# An antibody Fv against bacterial PhnA

The starting design was an antibody Fv whose heavy and light chains met a loop and a strand of the bacterial protein PhnA. All structures and binding outcomes described here were computed, not measured.

Target: MEPRDASGHILQDGDSVTLAKDLKVKGMPKVLKRGETLKNIKVESDTSIECKIGKSTISVIAAFVKKKK

Starting design: VH: QVQLQQSGAELVRPGASVTLSCKASGYSITDSAVHWVKQTPVHGLEWIGTIVIIYRLTAYNQKFKGKAILTAGKSSSTAYMELRSLTSEDSAVYYCTGQAGEEIYWGQGTLVTVSA VL: DVVMTQTPLSLPVSLGDQASISCRSSQSLLDDDGDNQLHWYLQKPGQSPNLLIYKASNRASGVPDRFSGSGSGTDFTLKISRVEAEDLGVYFCSQTFEIPLTFGGGTKLEIK

Here is the predicted structure of the unmutated complex.
């Protein structure tokens, strides 16, 4: 089953997303703050997505992002 | 009063796995990023990855993707790092770090020694 | 990746001297809130790194005022106005602007 974003939209490989909410997390690198776009995601599981940024890989549950576009 | 208390030194054999822990006190771990850092004489300080509990987010340095697995227990206020398929190159001191207010705190470090 | 270059690698001093350590980043660390995401640490022998300066110029709690940080963008300096024995150890700069988080190679402050 495909993961769904914070609004219930299905996420697929290649989608772009943003973090759905800025919860004022302390120590958060700028590239991971609300408003930043995670591009070219890869579906990791039925609840999570993966994204590469340079030489780093990010994994986050789908319910905390919003599909862009 | 803010403290990150890390688990004790590990002496392990090649090919094994080990899990290191980092318990936070004096602040909330759930809305703070916890970073893991490796220190060796040869490479200095290297970022391994970050876990952010409230977003269920992990970020890894590609060099350590597959080597390190970051998890956390929200109720126990503890972050964990599993190191897999250990080799002598994994022998190092490992730190966790976190932020409370504007200031950054480091655990005391955990020495991992991988010896045949 | 942001490369952090520290100079010098070794800084021999006499007690009471002024010391100056440089940290240069391969890209700007100044964020859109006007904060430089550059931090300074001291690691004393046998200890973990301890925060001295956060966001380029702010002294952490309990850090003596003989420590000061300056600079913006790509060029940063840590100064110690009068070196004391408790100041000896290895100094690191680090950046938290971008992942991977990166560190300078360290500057060993030691008695000549």
């Amino acid at each position: 089953m495909e993961p769904r974003d914070a609004s219930g939209h299905i996420l697929q490989d290649g989608d772009s997303v943003t973090l759905a909410k800025d919860l004022k997390v302390k120590g958060m690198p700028k590239v991971l703050k609300r408003g930043e776009t995670l591009k070219n995601i890869k579906v990791e599981s039925d609840t999570s997505i993966e994204c590469k940024i340079g030489k780093s890989t990010i994994s986050v549950i789908a319910a905390f992002v919003k599909k862009k576009k | 009063q803010v403290q990150l208390q890390q688990s004790g030194a590990e002496l392990v054999r090649p090919g094994a796995s080990v899990t290191l822990s980092c318990k936070a006190s004096g602040y909330s771990i759930t809305d703070s990023a916890v970073h893991w850092v490796k220190q060796t004489p040869v490479h200095g300080l290297e970022w391994i990855g970050t876990i952010v509990i409230i977003y269920r987010l992990t970020a890894y340095n590609q060099k350590f993707k597959g080597k390190a697995i970051l998890t956390a227990g929200k109720s126990s206020s503890t972050a964990y790092m599993e190191l897999r398929s250990l080799t002598s190159e994994d022998s190092a001191v490992y730190y966790c770090t976190g932020q409370a207010g504007e200031e950054i705190y480091w655990g005391q470090g955990t020495l991992v020694t991988v010896s045949a | 990746d942001v490369v952090m270059t520290q100079t010098p690698l070794s800084l021999p001093v006499s007690l009471g001297d002024q010391a100056s350590i440089s940290c240069r980043s391969s890209q700007s660390l100044l964020d859109d809130d006007g904060d430089n995401q550059l931090h300074w640490y001291l690691q004393k022998p046998g200890q973990s790194p301890n925060l001295l300066i956060y966001k380029a110029s702010n002294r952490a709690s309990g850090v003596p005022d003989r420590f000061s940080g300056s600079g913006s963008g790509t060029d940063f300096t840590l100064k110690i106005s009068r070196v004391e024995a408790e100041d000896l150890g290895v100094y690191f700069c680090s950046q938290t602007f971008e992942i991977p988080l990166t560190f300078g190679g360290g500057t060993k402050l030691e008695i000549k």

Residues are numbered sequentially along each chain. Heavy-chain Asp31, Ala33, His35 and Gln99 hydrogen-bonded to the target's loop backbone at Lys26 and Gly27, while CDR-L3 covered Pro29 to Val31. CDR-H2 lay against the target's hydrophobic Leu23, Val25, Met28 and Ile58, and heavy-chain Thr58 and Tyr60 paired with the strand backbone at Ser59 and Thr57. Each mutant was built on, and compared with, the best design so far, called the incumbent.

## Heavy-chain Ser32Asp and Thr58Ser

Heavy-chain Ser32Asp with Thr58Ser left predicted binding about level. Asp32 gained a hydrogen bond to the backbone of the target's Lys26, but neighboring Asp31 lost its own. Ser58 still paired with the target's Ser59, a backbone interaction that needs no threonine methyl.

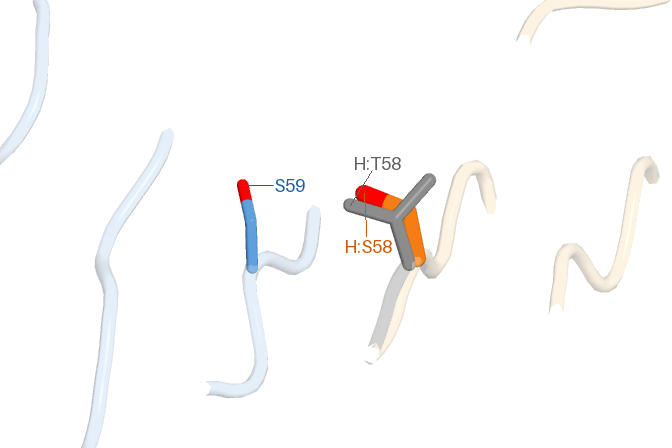
Heavy-chain Thr58Ser beside the target's Ser59, with the old side chain gray, the new one orange and target residues blue. Throughout, dashed lines are the polar contacts of just the one model drawn; some don't hold up in repeat predictions, and the text doesn't count them.

## Heavy-chain Ala59Tyr and Gly101Phe

Heavy-chain Ala59Tyr and Gly101Phe made a far poorer predicted binder. The original residues had only grazed the target, Ala59 at Thr57 and Ile58, and Gly101 at Lys26. The mutant could not be placed reliably, so crowding by either ring remained only a guess.

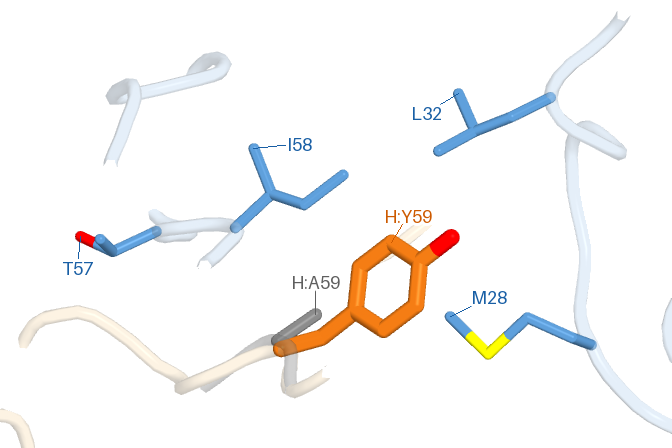
Heavy-chain Ala59Tyr with the target's Met28, Leu32, Thr57 and Ile58.

## Heavy-chain Ser32Asp and Arg56Tyr

Pairing heavy-chain Ser32Asp with Arg56Tyr gave a comparable predicted binder. Tyr56 kept arginine's contact with the target's Ile61 and reached Phe64, but heavy-chain Tyr55 lost the target's Met28. Asp32 again replaced Asp31 in bonding to the Lys26 backbone.

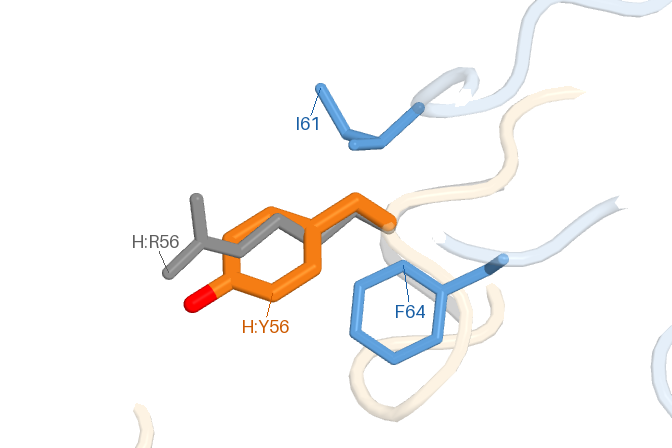
Heavy-chain Arg56Tyr with the target's Ile61 and Phe64.

## Light-chain Glu98Ser

Light-chain Glu98Ser produced a better predicted binder and became the incumbent. Glu98 had made no steady contact, whereas Ser98 rested against the target's Val31, which light-chain Ile99 relinquished. Light-chain Phe97 gained a backbone hydrogen bond to Val31, and light-chain Asp31 reached Lys30. A small, uncharged residue probably let CDR-L3 settle closer to the valine.

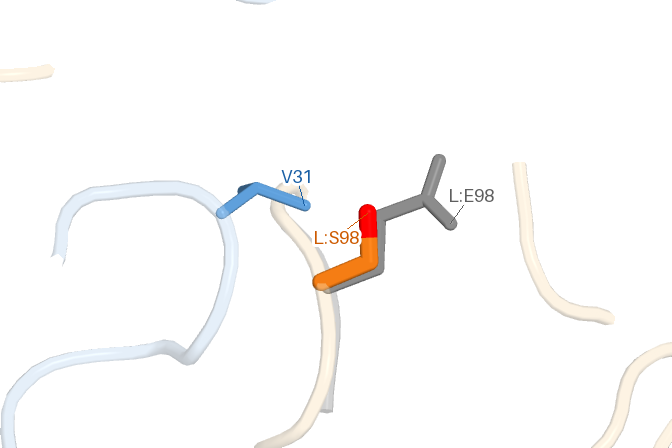
Light-chain Glu98Ser beside the target's Val31.

## Light-chain Phe97Asp

With light-chain Phe97Asp, predicted binding hardly changed. Aspartate kept the contact and backbone bond with the target's Lys30 but lost the bond to Val31, while light-chain Asp31 formed a salt bridge with Lys33. The aromatic ring appeared dispensable.

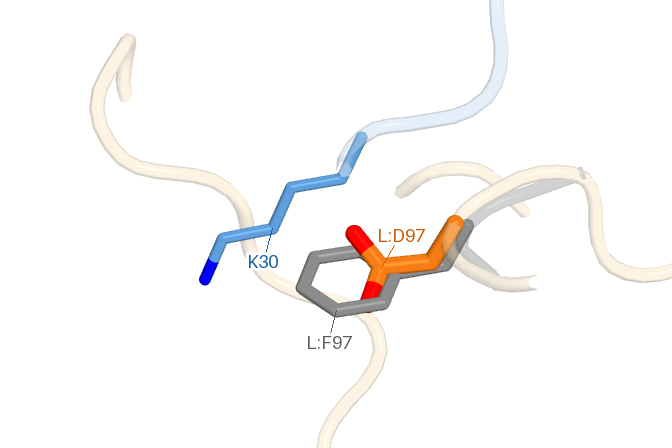
Light-chain Phe97Asp beside the target's Lys30.

## Heavy-chain Leu57Pro

Heavy-chain Leu57Pro was a far poorer predicted binder. Leucine had nestled against the target's Ile58 and Val60, and the mutant yielded no trustworthy model of the complex. Proline may have both shortened this hydrophobic reach and distorted the backbone next to the strand pairing.

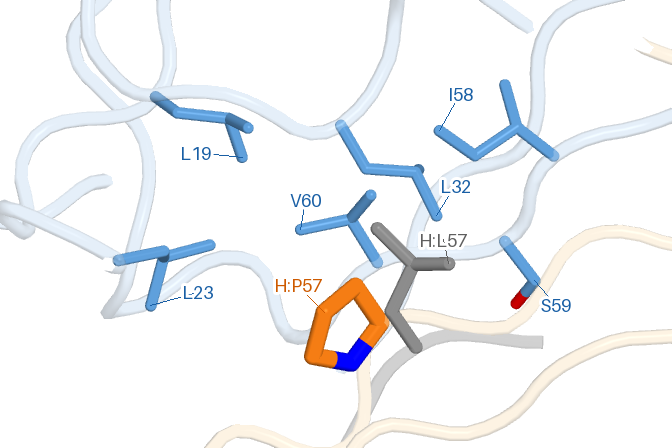
Heavy-chain Leu57Pro amid the target's Leu19, Leu23, Leu32, Ile58, Ser59 and Val60.

## Heavy-chain Val52Ala

A better predicted binder came from heavy-chain Val52Ala, which was carried forward. Valine had touched the target's Val25 and Met28, and alanine retained only Met28. However, heavy-chain Ala33 and Leu57 now reached that methionine too, suggesting that less bulk let it sit deeper among the loops.

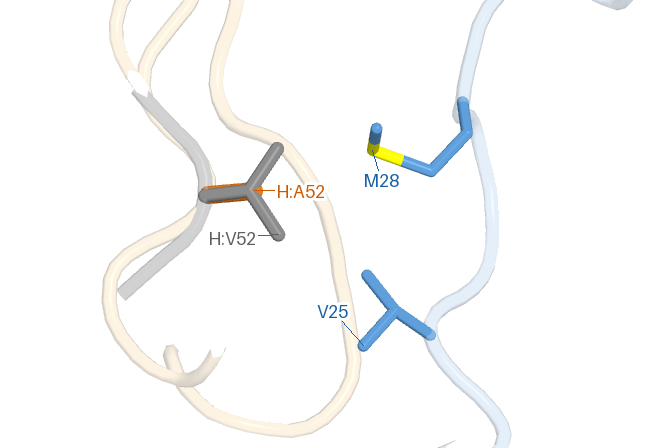
Heavy-chain Val52Ala with the target's Val25 and Met28.

## Light-chain Leu101His

Light-chain Leu101His gave a poorer predicted binder. Leucine had lain against the target's Pro29, whereas histidine merely brushed Gly27. Heavy-chain His35 also lost Pro29, and heavy-chain Asp31 its bond to Lys26. The nonpolar proline ring seemed to prefer an aliphatic partner.

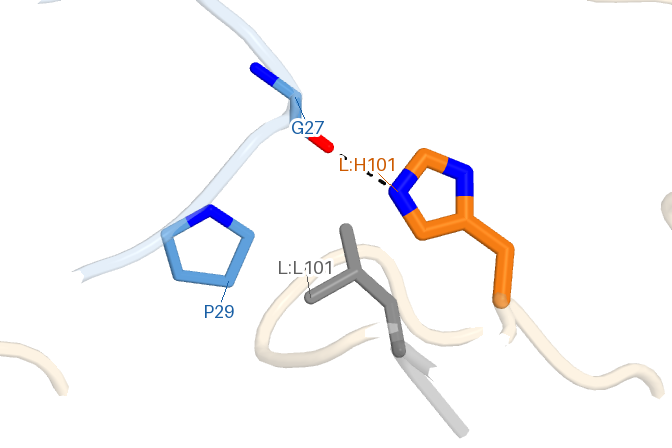
Light-chain Leu101His with the target's Gly27 and Pro29.

## Heavy-chain Thr30Phe and Ser32Trp

Together, heavy-chain Thr30Phe and Ser32Trp made a poorer predicted binder. Both original residues had skimmed the target's Val25. Phe30 found no stable partner, and although Trp32 leaned on Lys26, heavy-chain contacts with Pro29 and Ile58 and a light-chain backbone bond to Lys30 disappeared. Either ring might have shifted the fit.

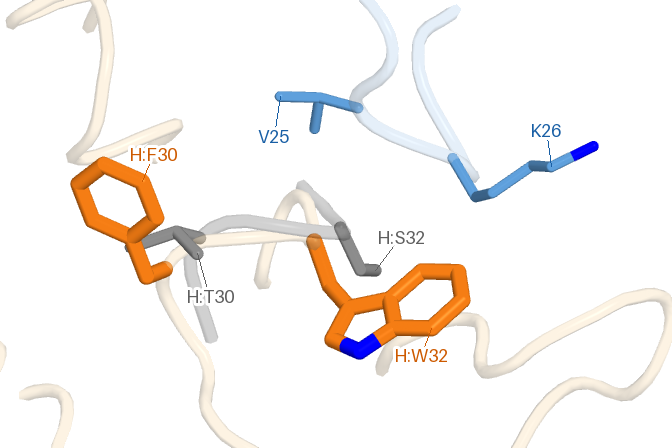
Heavy-chain Ser32Trp and Thr30Phe near the target's Val25 and Lys26.

## Heavy-chain Ala59Asn

Heavy-chain Ala59Asn alone yielded a far poorer predicted binder. Asparagine touched the target's Ile58 as alanine had, but heavy-chain Asp31, His35 and Ala52 lost their respective contacts with Lys26, Pro29 and Met28. Consistent with the earlier tyrosine mutant, this site probably had little room for a larger side chain.

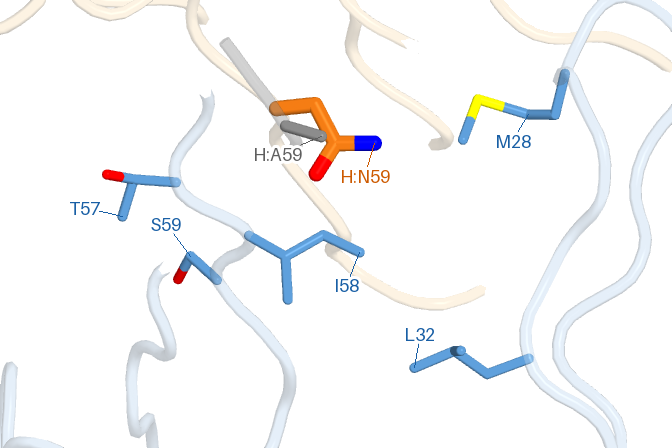
Heavy-chain Ala59Asn among the target's Met28, Leu32, Thr57, Ile58 and Ser59.

## Heavy-chain Tyr55Phe

Heavy-chain Tyr55Phe was neither a better nor a poorer predicted binder. The hydrogen bond to the target's Leu23 backbone and the Phe64 contact disappeared, but the ring stayed against Leu23 and Val25 and added Lys21. The hydroxyl apparently contributed little.

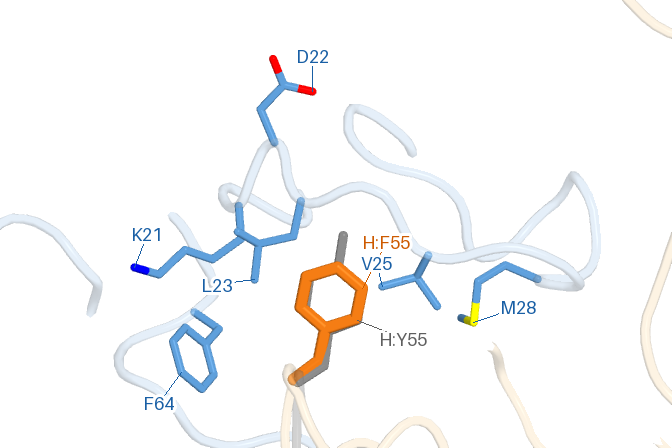
Heavy-chain Tyr55Phe with the target's Lys21, Asp22, Leu23, Val25, Met28 and Phe64.

## Heavy-chain Ile54Lys and Gly101Asp

Combining heavy-chain Ile54Lys and Gly101Asp gave a better predicted binder, and both entered the incumbent. Lys54 kept isoleucine's contact with the target's Leu23, hydrogen-bonded to its backbone and reached Val25, as a long chain with a polar tip can. Asp101, like glycine, only grazed Lys26, and heavy-chain Glu102 lost a salt bridge to that lysine. Neither mutation was tested alone, so the credit could not be divided.

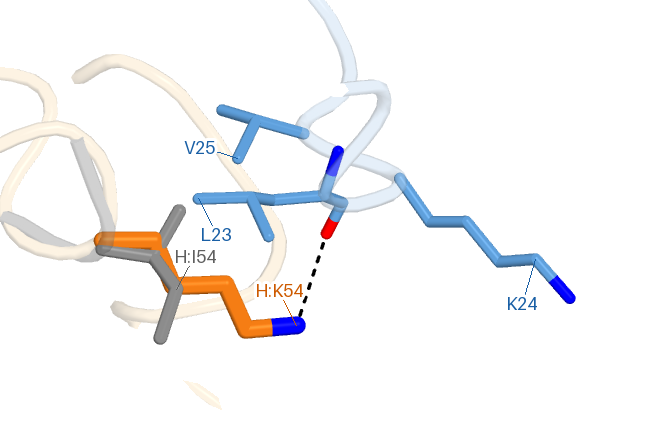
Heavy-chain Ile54Lys beside the target's Leu23, Lys24 and Val25.

## Heavy-chain Ser32Ala and Leu57Val

The mutant with heavy-chain Ser32Ala and Leu57Val was a far poorer predicted binder. Ala32 stayed as marginal as serine, but Val57 lost the target's Ile58, keeping only Val60, and heavy-chain Lys54 came away from Leu23. Together with the proline result, this pointed to a need for leucine's length, though Ser32Ala may have contributed.

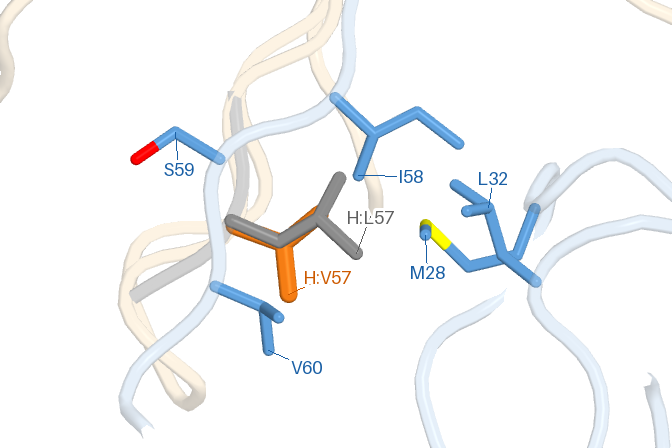
Heavy-chain Leu57Val with the target's Met28, Leu32, Ile58, Ser59 and Val60.

## Heavy-chain Ser32Tyr and Gln99Ser

Heavy-chain Ser32Tyr plus Gln99Ser also gave a far poorer predicted binder. Gln99 had stretched along the target's Lys26 and Gly27, whereas serine scarcely reached Gly27. Tyr32 made firmer contact with Lys26, yet heavy-chain Lys54 again lost Leu23. Shortening residue 99, enlarging residue 32, or both could have been responsible.

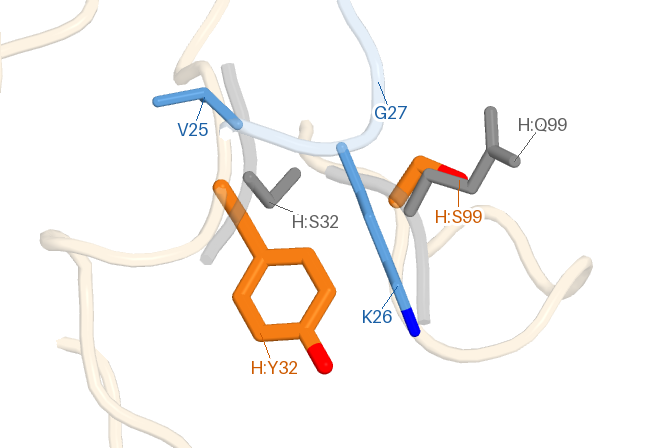
Heavy-chain Gln99Ser and Ser32Tyr near the target's Val25, Lys26 and Gly27.

## Heavy-chain Glu102Asp and light-chain Pro100Met

Heavy-chain Glu102Asp with light-chain Pro100Met was a better predicted binder and replaced the incumbent. Neither acid at position 102 held a steady contact, and Met100 only brushed the target's Lys55 and Ser56, much as proline had brushed Ser56. Heavy-chain Ala52, Tyr55 and Leu57 gained the target's Val25, Lys24 and Leu23, respectively, while other contacts, including the Lys54 hydrogen bond, were lost. The mutated residues' own contacts did not explain the gain.

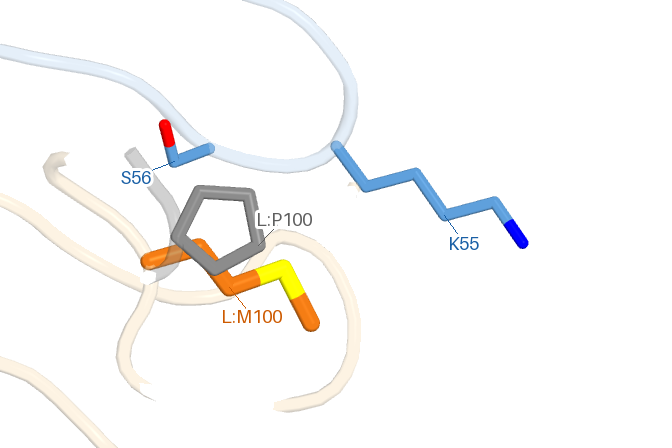
Light-chain Pro100Met near the target's Lys55 and Ser56.

## Heavy-chain Tyr55Phe and light-chain Thr96Val

Heavy-chain Tyr55Phe with light-chain Thr96Val roughly matched the incumbent as a predicted binder. Phe55 preserved tyrosine's contacts with the target's Leu23, Lys24, Val25 and Phe64 and added Lys21, again suggesting that the hydroxyl was optional. Val96 remained as peripheral to Pro29 as threonine had been.

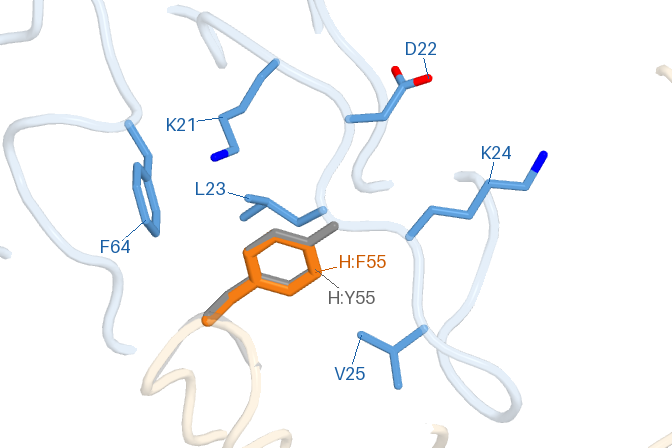
Heavy-chain Tyr55Phe with the target's Lys21 to Val25 and Phe64.

## Heavy-chain Tyr55Gln and light-chain Ile99Asp

A far poorer predicted binder resulted from heavy-chain Tyr55Gln and light-chain Ile99Asp. Gln55 retained only the target's Val25, and Asp99 exchanged contacts with Pro29 and Val31 for a hydrogen bond to Ser56. Heavy-chain bonds to the Lys26 and Gly27 backbone were lost too. Both mutations removed hydrophobic contact, a likely cause, but their shares were unknown.

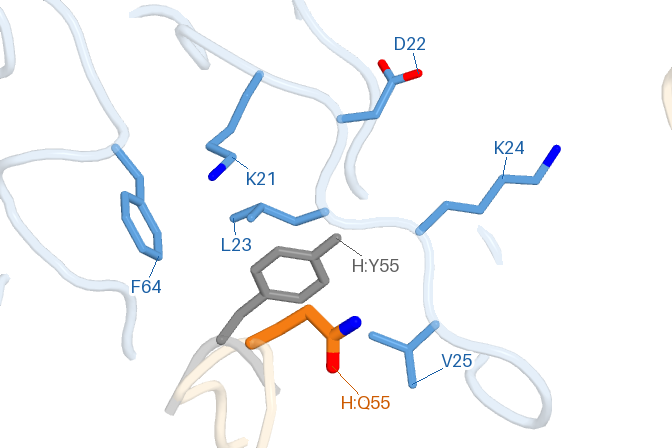
Heavy-chain Tyr55Gln with the target's Lys21 to Val25 and Phe64.

## The final design and the target's preferences

The best design carried heavy-chain Val52Ala, Ile54Lys, Gly101Asp and Glu102Asp, with light-chain Glu98Ser and Pro100Met. It was a far better predicted binder than the start, and its interface was modelled with confidence.

Final design: VH: QVQLQQSGAELVRPGASVTLSCKASGYSITDSAVHWVKQTPVHGLEWIGTIAIKYRLTAYNQKFKGKAILTAGKSSSTAYMELRSLTSEDSAVYYCTGQADDEIYWGQGTLVTVSA VL: DVVMTQTPLSLPVSLGDQASISCRSSQSLLDDDGDNQLHWYLQKPGQSPNLLIYKASNRASGVPDRFSGSGSGTDFTLKISRVEAEDLGVYFCSQTFSIMLTFGGGTKLEIK

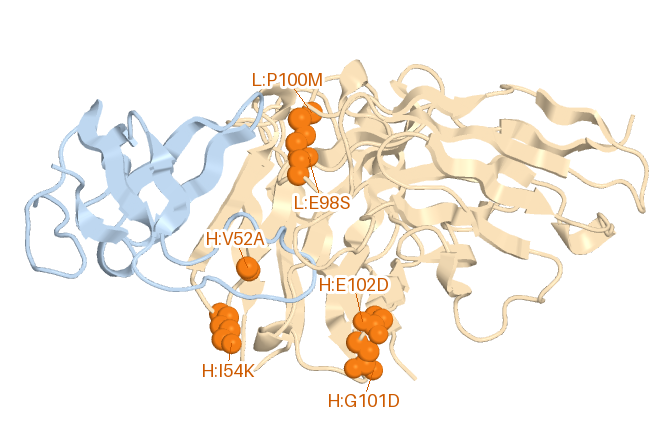
The final complex, with the target pale blue, the binder pale orange and side chains differing from the start as orange spheres.

Hydrogen bonds to the target's backbone framed the modelled interface: heavy-chain Asp31, Ala33, His35 and Gln99 held Lys26 and Gly27, while Thr58, Tyr60 and Gln62 held Ser59, Thr57 and Lys55. At the edges, light-chain Asp32 and Asp33 formed salt bridges with the target's Lys33 and Lys30, and heavy-chain Lys65 with Glu50.

Within that frame, the predictions favored leucine at heavy-chain 57 against the target's Ile58, and leucine at light-chain 101, which had met Pro29. They favored small residues in close quarters: alanine at heavy-chain 52 and 59, and serine at light-chain 98. On evidence partly or wholly from paired mutations, they also favored an aromatic ring at heavy-chain 55 over Leu23, Val25 and Phe64, glutamine at heavy-chain 99, and isoleucine at light-chain 99 over Pro29 and Val31. They argued against enlarging heavy-chain 59, shortening heavy-chain 57, adding bulky rings around heavy-chain 32, and trading hydrophobic cover for polar groups at heavy-chain 55 or light-chain 99 and 101.